Side-chain changes in a minibinder designed against an HU family DNA-binding protein

The target was an HU family DNA-binding protein from Acidithiobacillus ferridurans.

Target sequence: MNKQELISIITKTTNLSTANADAAVRALTEVISTALTNGDTVTISGFGTFATNERAARTGRNPATGESIEIPAKKAISFKPSKTLREAINT

Starting binder sequence: SISEKDADRKARMLARQQMREARKHIKDPRKIEEMRRMLREERRQLLEMARRGASAGEILEFLLAKIFEHDRFIKENAQ

Folding the sequences together gives this model.
């Protein structure tokens, strides 16, 4: 399912115009993206939680030169499915 | 929470999109101006929500409610 198919389903189920179904999908994705960028989580009951995780900065070595180098902290995005969702996919 | 800058950007982008849709369907200039006033007030409200640290969920609920209101307004006033 791509974005256009999702918009079509939303148009039919909500009776929104195509333009406003698109606006609604965009609002959803942009709010989630902004929250994660700011270090917040997004929890949708019965579905799951979007969050960021950090790997700590650490010291490594350049294998070519043997010099000590700093490996910076890095963020990753994770999704933790709810129990309801995990159970639903195993029926 | 969302910053005031991000809230302002979201409000302005939504307003431009909604005015484009309104102008396609509404011919009465008084109704176009009413739509513009609604969008300006909604921008003020979203900025205030951002200032008080409203959650991402609160902001999403606000935006979705307004998109449904805009859709209804445009349909009710279309030629």
């Amino acid at each position: 399912m791509n974005k256009q198919e999702l918009i079509s389903i939303i148009t039919k189920t909500t009776n929104l115009s195509t333009a406003n179904a698109d606006a609604a999908v965009r609002a959803l994705t942009e709010v989630i993206s902004t929250a994660l960028t700011n270090g917040d989580t997004v929890t949708i009951s019965g579905f799951g939680t979007f969050a960021t995780n950090e790997r700590a900065a650490r010291t490594g070595r350049n294998p070519a030169t043997g010099e000590s180098i700093e490996i910076p902290a890095k963020k990753a995005i994770s999704f933790k499915p709810s129990k309801t969702l995990r159970e639903a996919i195993n029926t | 929470s969302i910053s005031e800058k991000d809230a302002d950007r979201k409000a302005r982008m939504l307003a431009r999109q909604q005015m484009r849709e309104a102008r396609k369907h509404i011919k009465d200039p008084r109704k176009i101006e009413e739509m513009r006033r609604m969008l300006r007030e909604e921008r003020r409200q979203l900025l205030e929500m951002a200032r008080r640290g409203a959650s991402a969920g609160e902001i999403l609920e606000f935006l979705l409610a307004k998109i449904f209101e805009h859709d209804r307004f445009i349909k009710e006033n279309a030629q």

All structures and binding outcomes described here were predicted by computation, not measured.

The takeaway for Ala56Val was that predicted binding deteriorated relative to the starting design, which remained the parent. In the binder's third helix, Ala56 had only grazed target Val31 and Ala35, and valine rested against both. However, binder Ser1, Asp6 and Leu63 lost their respective contacts with target Asp40, Thr34 and Ala27, suggesting that the added bulk shifted the binder.

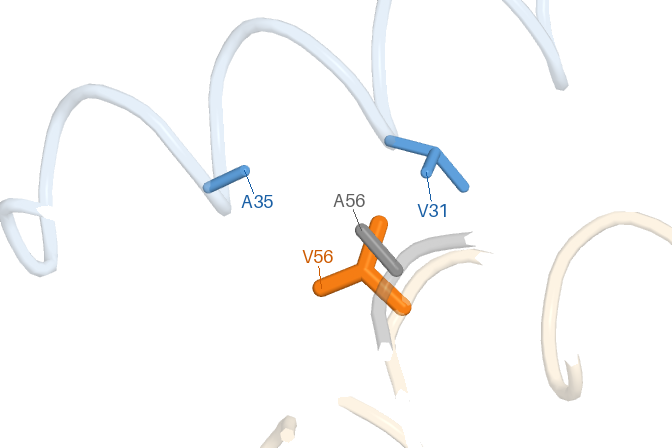
Ala56Val beside target Val31 and Ala35, with the old side chain in gray, the new one in orange and target residues in blue. These views use one predicted model apiece and draw its polar contacts as dashes; the text follows the consensus of the predictions, so the two can differ.

Together, Ile59Tyr, Leu60Met, Ile67Glu and Asp71Glu pushed predicted binding sharply downward and were discarded. In the parent's third helix, Ile59 brushed target Val31, Leu60 covered Ala27, Leu28 and Val31, and Ile67 lay against Asn20 and Ala23. Binder Asp71 hydrogen-bonded to target Ser17 and Asn20. The mutant could not be placed reliably. A charge at the largely nonpolar site of Ile67 was one plausible cause among several.

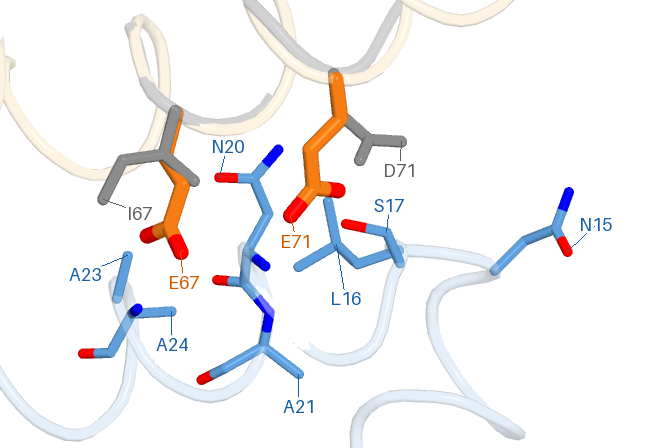
Asp71Glu and Ile67Glu, laid onto the parent's pose, near target Leu16, Ser17, Asn20, Ala23 and Ala24.

When the binder carried Lys75Leu, its predicted affinity fell steeply, and the parent was kept. Lys75, late in the third helix, had donated a hydrogen bond to the backbone of Asn15 in a target loop. A leucine side chain cannot do this, and the mutant had no dependable binding geometry, suggesting that the bond helped anchor this end of the helix.

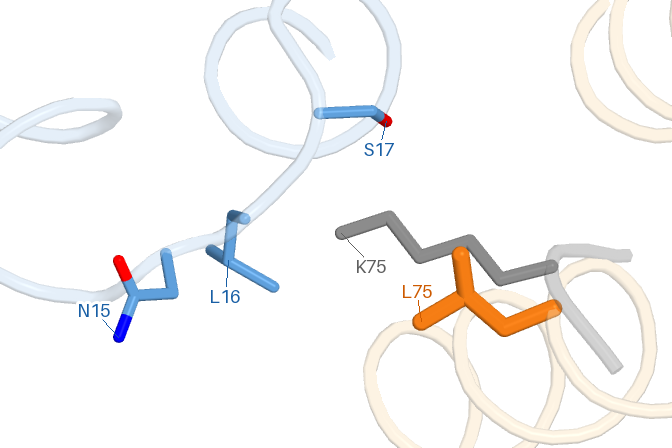
Lys75Leu beside target Asn15, Leu16 and Ser17.

For Lys10Phe, the upshot was improved predicted binding, and this mutant became the parent. In the binder's first helix, Lys10 had formed a salt bridge with target Glu30 and a hydrogen bond with Thr34 while touching Val31. Phenylalanine lay against all three, and binder Arg9 took up a hydrogen bond to Thr34, although binder Gln17 lost its bond to the target Ala19 backbone. Covering this patch with a ring was apparently worth more than the lysine's polar interactions.

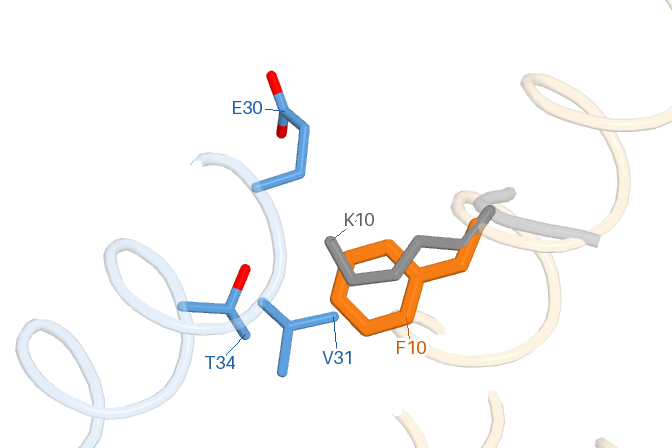
Lys10Phe with target Glu30, Val31 and Thr34.

The combination of Ile67Leu, Phe68Leu and Asp71Trp drove modelled binding far downward and was dropped, with no trustworthy complex to inspect. Binder Ile67 had contacted target Asn20, Ala23 and Ala24, and Phe68 had covered Thr14 and Leu16. Tryptophan could not reproduce the hydrogen-bond network of Asp71 with target Ser17 and Asn20, a likely cost, though not one separable from the other changes.

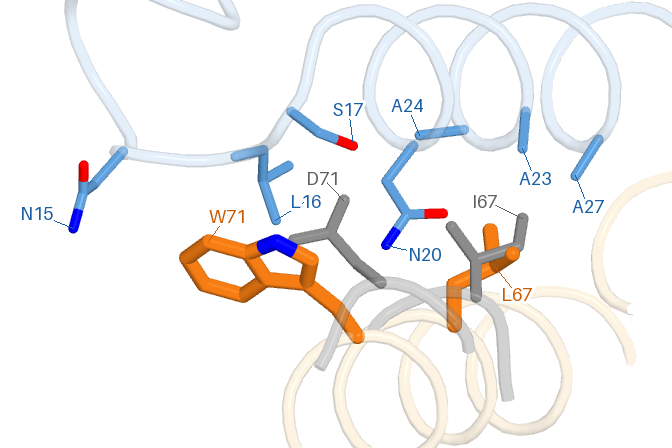
Asp71Trp and Ile67Leu near target Leu16, Ser17, Asn20, Ala23 and Ala24.

With Ser1Asn in the binder, expected affinity held steady, and the parent stayed. Both residues at the binder's N-terminus hydrogen-bonded to target Asp40 through their backbone, which probably explained why the side chain mattered little.

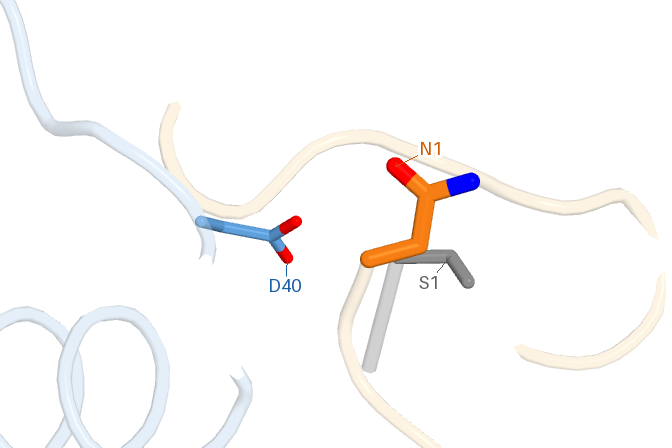
Ser1Asn beside target Asp40.

The net result of Asp6Glu, Leu14Gln and Leu64Met was essentially unchanged predicted binding, so they were not adopted. The longer Glu6 kept its contact with target Thr34 and reached Asn38 with a hydrogen bond. Gln14 skimmed target Ala27, where Leu14 had made no lasting contact, and Met64 added Leu28 to the existing contact with Ala24. Binder Ser1 and Gln17 also gained interactions, while Leu63 lost target Ala27. The extra contacts thus brought no clear benefit.

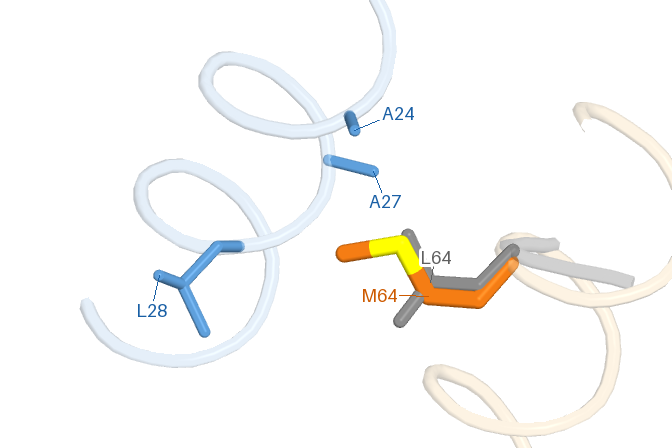
Leu64Met with target Ala24, Ala27 and Leu28.

As a set, Asp6Glu, Leu14Gln, Gln17His and Leu60Ile moved predicted binding upward, and all were carried forward. Glu6 again bonded to target Asn38, and Gln14 grazed Ala23. Gln17 had only brushed target Ala23 and Arg26, whereas histidine lay against Ala19 and Ala23 and hydrogen-bonded to Asn20. Ile60 gave up target Ala27 but kept Leu28 and Val31, while binder Ile59 settled against Val31 and Ser1 bonded to Asn38. Because the first two changes had appeared in a neutral mutant, His17 and Ile60 were the likelier contributors, though neither was isolated.

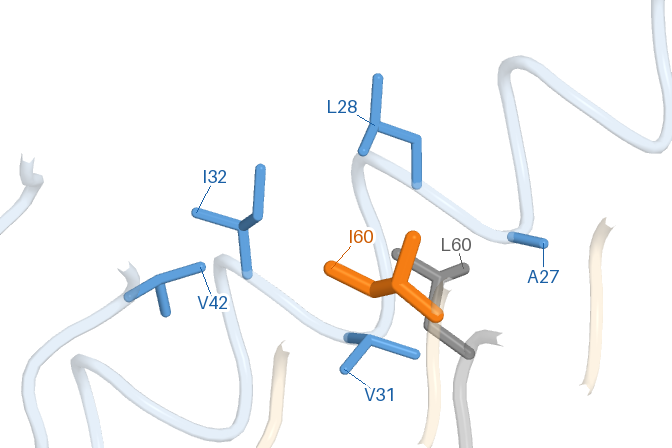
Leu60Ile among target Ala27, Leu28, Val31, Ile32 and Val42.

When the binder bore His25Lys, its computed affinity stayed about level, and the change was not kept. His25, in the first helix, had no persistent target contact, and lysine only just reached target Ser17, consistent with a position at the rim of the interface.

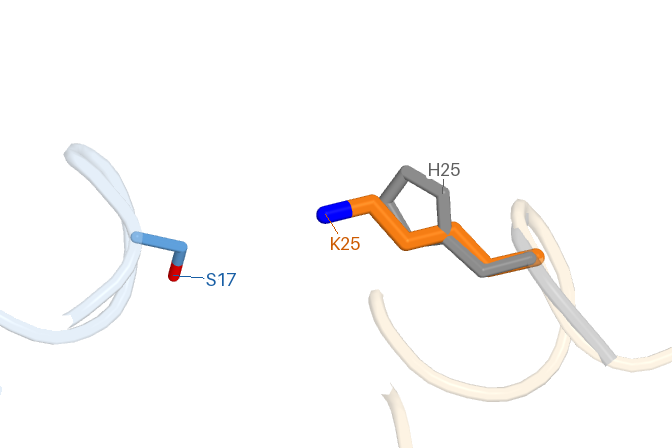
His25Lys near target Ser17.

The finding for Met13Arg was that predicted binding held steady, leaving the parent in place. Met13, in the first helix, had rested against target Arg26 and Glu30. Arginine let go of Arg26 and formed a salt bridge with Glu30, but binder Arg9 lost its own bridge to that residue, so one ion pair seemed merely to replace another.

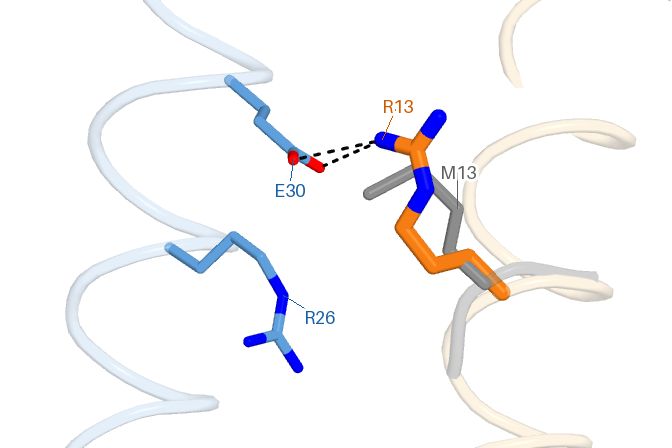
Met13Arg with target Arg26 and Glu30.

Combined, Gln18Thr, Ile60Met and Ile67Glu sent predicted binding steeply downward and were set aside. The mutant's position on the target was uncertain. Binder Gln18 had hydrogen-bonded to target Asn20, which the shorter threonine might not reach, and Ile60 had fitted against Leu28 and Val31. Glutamate at position 67 again put a charge where isoleucine had met target alanines, but both mutants containing it also carried Met60, so their effects could not be separated.

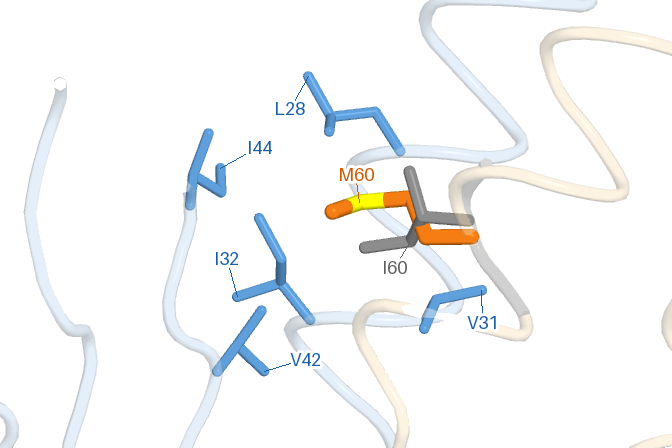
Ile60Met among target Leu28, Val31, Ile32, Val42 and Ile44.

In a binder carrying Ser1Ile, Arg9Tyr and Ile67Leu, predicted affinity fell greatly, and the parent was retained. Ile1 preserved the backbone bonds to target Asn38 and Asp40, and Leu67 kept the isoleucine's contacts while adding Leu16. Tyr9, however, made only glancing contact with target Glu30, forfeiting the arginine's salt bridge and its bond to Thr34. Binder Met13 and Leu63 also lost their contacts. Removal of Arg9 was the most visible liability, though it was not tested alone.

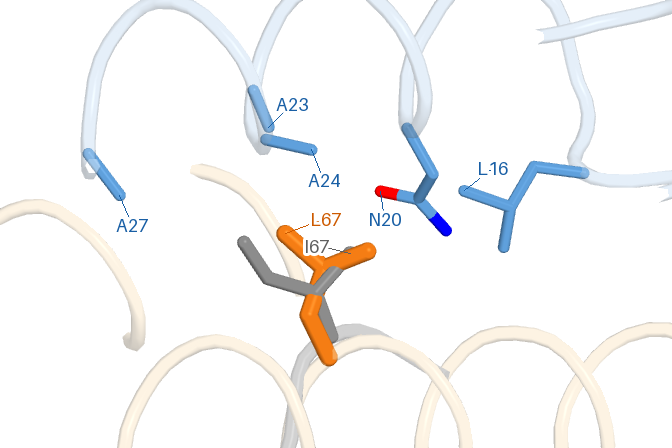
Ile67Leu with target Leu16, Asn20, Ala23, Ala24 and Ala27.

The takeaway for Phe10Tyr, Ile60Leu and Ile67Val was weaker predicted binding, and none was kept. Tyr10 added hydrogen bonds to target Thr34 and the Glu30 backbone, but binder Arg9 lost its bond to Thr34, and Met13 disengaged. Leu60 regained target Ala27. The smaller Val67 touched only Asn20, leaving target Ala23 and Ala24, and these losses may have outweighed the new bonds.

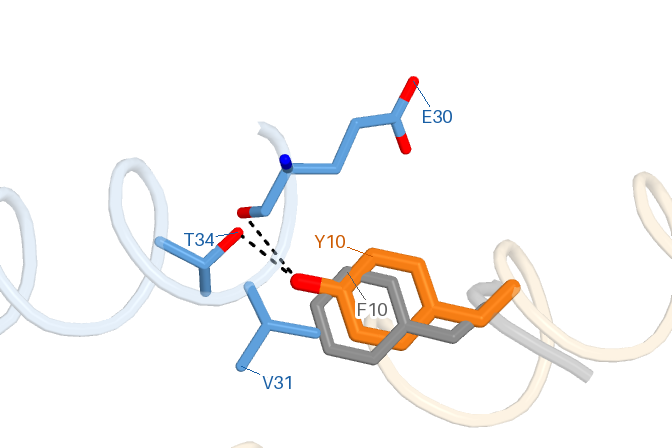
Phe10Tyr with target Glu30, Val31 and Thr34.

Jointly, Ile2Val, Arg9Tyr, Ile60Leu and Ile67His pushed computed binding far downward, so the parent stood. The shorter Val2 no longer held target Thr34 and Ala35, and Tyr9 again lacked the arginine's polar interactions. Leu60 kept target Leu28 and Val31, while His67 kept Ala23 and Ala24 but lost Asn20. Binder Met13 and Ile59 also lost contacts, so the weakening appeared to be spread across both binding helices.

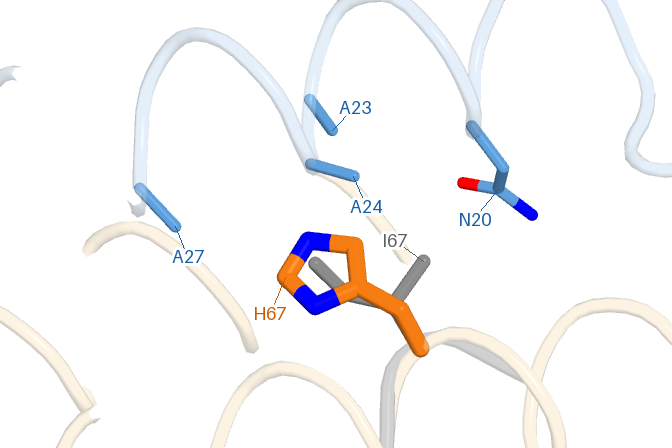
Ile67His with target Asn20, Ala23, Ala24 and Ala27.

Given Leu63Arg, Leu64Lys and Ile67Val, the binder's expected affinity dropped sharply, and the mutant was abandoned. Leu63 and Leu64 had lain against target Ala27 and Ala24, next to Ile67. No reliable binding arrangement emerged, plausibly because long, charged side chains now faced a nonpolar surface that offered them no partners.

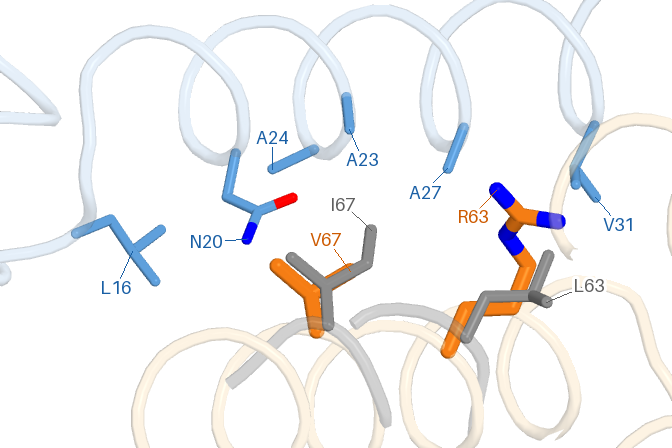
Ile67Val and Leu63Arg, laid onto the parent's pose, near target Asn20, Ala23, Ala24, Ala27 and Val31.

For Met13Arg, Leu64Met and His70Asn, the outcome was improved predicted binding, and this mutant became the parent. Arg13 traded the methionine's contacts for a salt bridge with target Glu30, and this time binder Arg9 kept its bridge too. Met64 extended from target Ala24 to Ala27 and Leu28, while binder Leu63 lost Ala27. Neither residue at position 70 made steady target contact. Arg13 had been neutral alone and Met64 had appeared in a neutral mutant, so no single change could be credited.

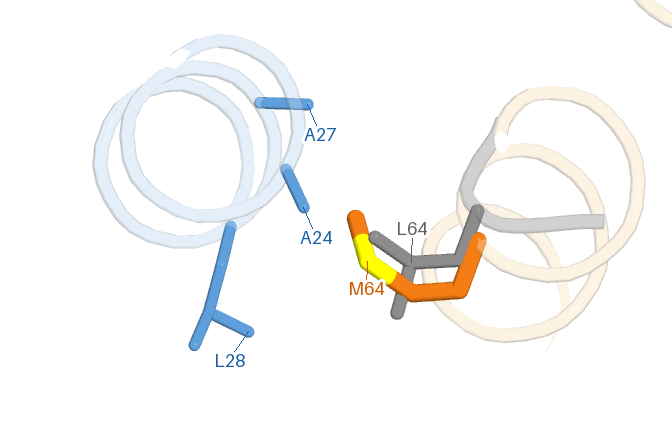
Leu64Met against target Ala24, Ala27 and Leu28.

On its own, Asp71Ser moved predicted binding downward and was not retained. Asp71 had touched target Leu16 and Asn20 and hydrogen-bonded to Asn20 and to both the side chain and backbone of Ser17. Serine kept only a nonbonded contact with Asn20, suggesting that this site needed the reach and hydrogen-bonding geometry of aspartate.

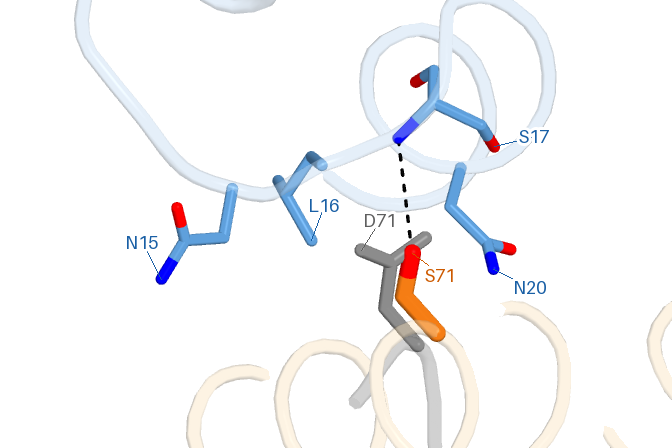
Asp71Ser with target Asn15, Leu16, Ser17 and Asn20.

The best design overall carried Asp6Glu, Lys10Phe, Met13Arg, Leu14Gln, Gln17His, Leu60Ile, Leu64Met and His70Asn. It was predicted to bind far better than the starting design, through a confidently modelled interface.

Final binder sequence: SISEKEADRFARRQARHQMREARKHIKDPRKIEEMRRMLREERRQLLEMARRGASAGEIIEFLMAKIFENDRFIKENAQ

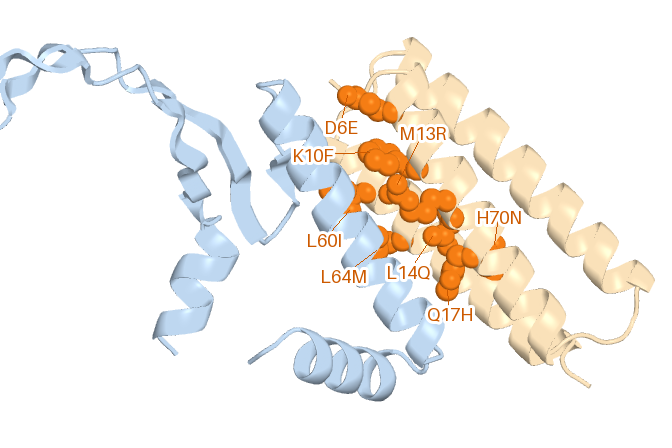
The final complex, with the target in pale blue, the binder in pale orange and side chains that differ from the start as orange spheres.

Overall, the predictions favored nonpolar side chains over the target helix face running from Ala23 to Val31, supplied by binder Phe10, Ile59, Ile60, Met64 and Ile67, with Phe68 covering target Thr14 and Leu16. Polar anchors surrounded this core. Binder Asp71 bonded to target Ser17 and Asn20, and Lys75 to the Asn15 backbone. Binder Arg9 and Arg13 paired with target Glu30, His17 and Gln18 bonded to Asn20, and Glu6 reached Asn38. Single changes gave the firmest support to Phe10, Asp71, Lys75 and a small residue at position 56, whereas positions 1 and 25 tolerated the substitutions tried alone.

The predictions disfavored removing the hydrogen-bonding groups at binder positions 71 and 75 or enlarging Ala56. With less certainty, because the changes came in groups, they also argued against charges at positions 63, 64 and 67, tyrosine in place of Arg9, and any of the tested replacements for Ile67.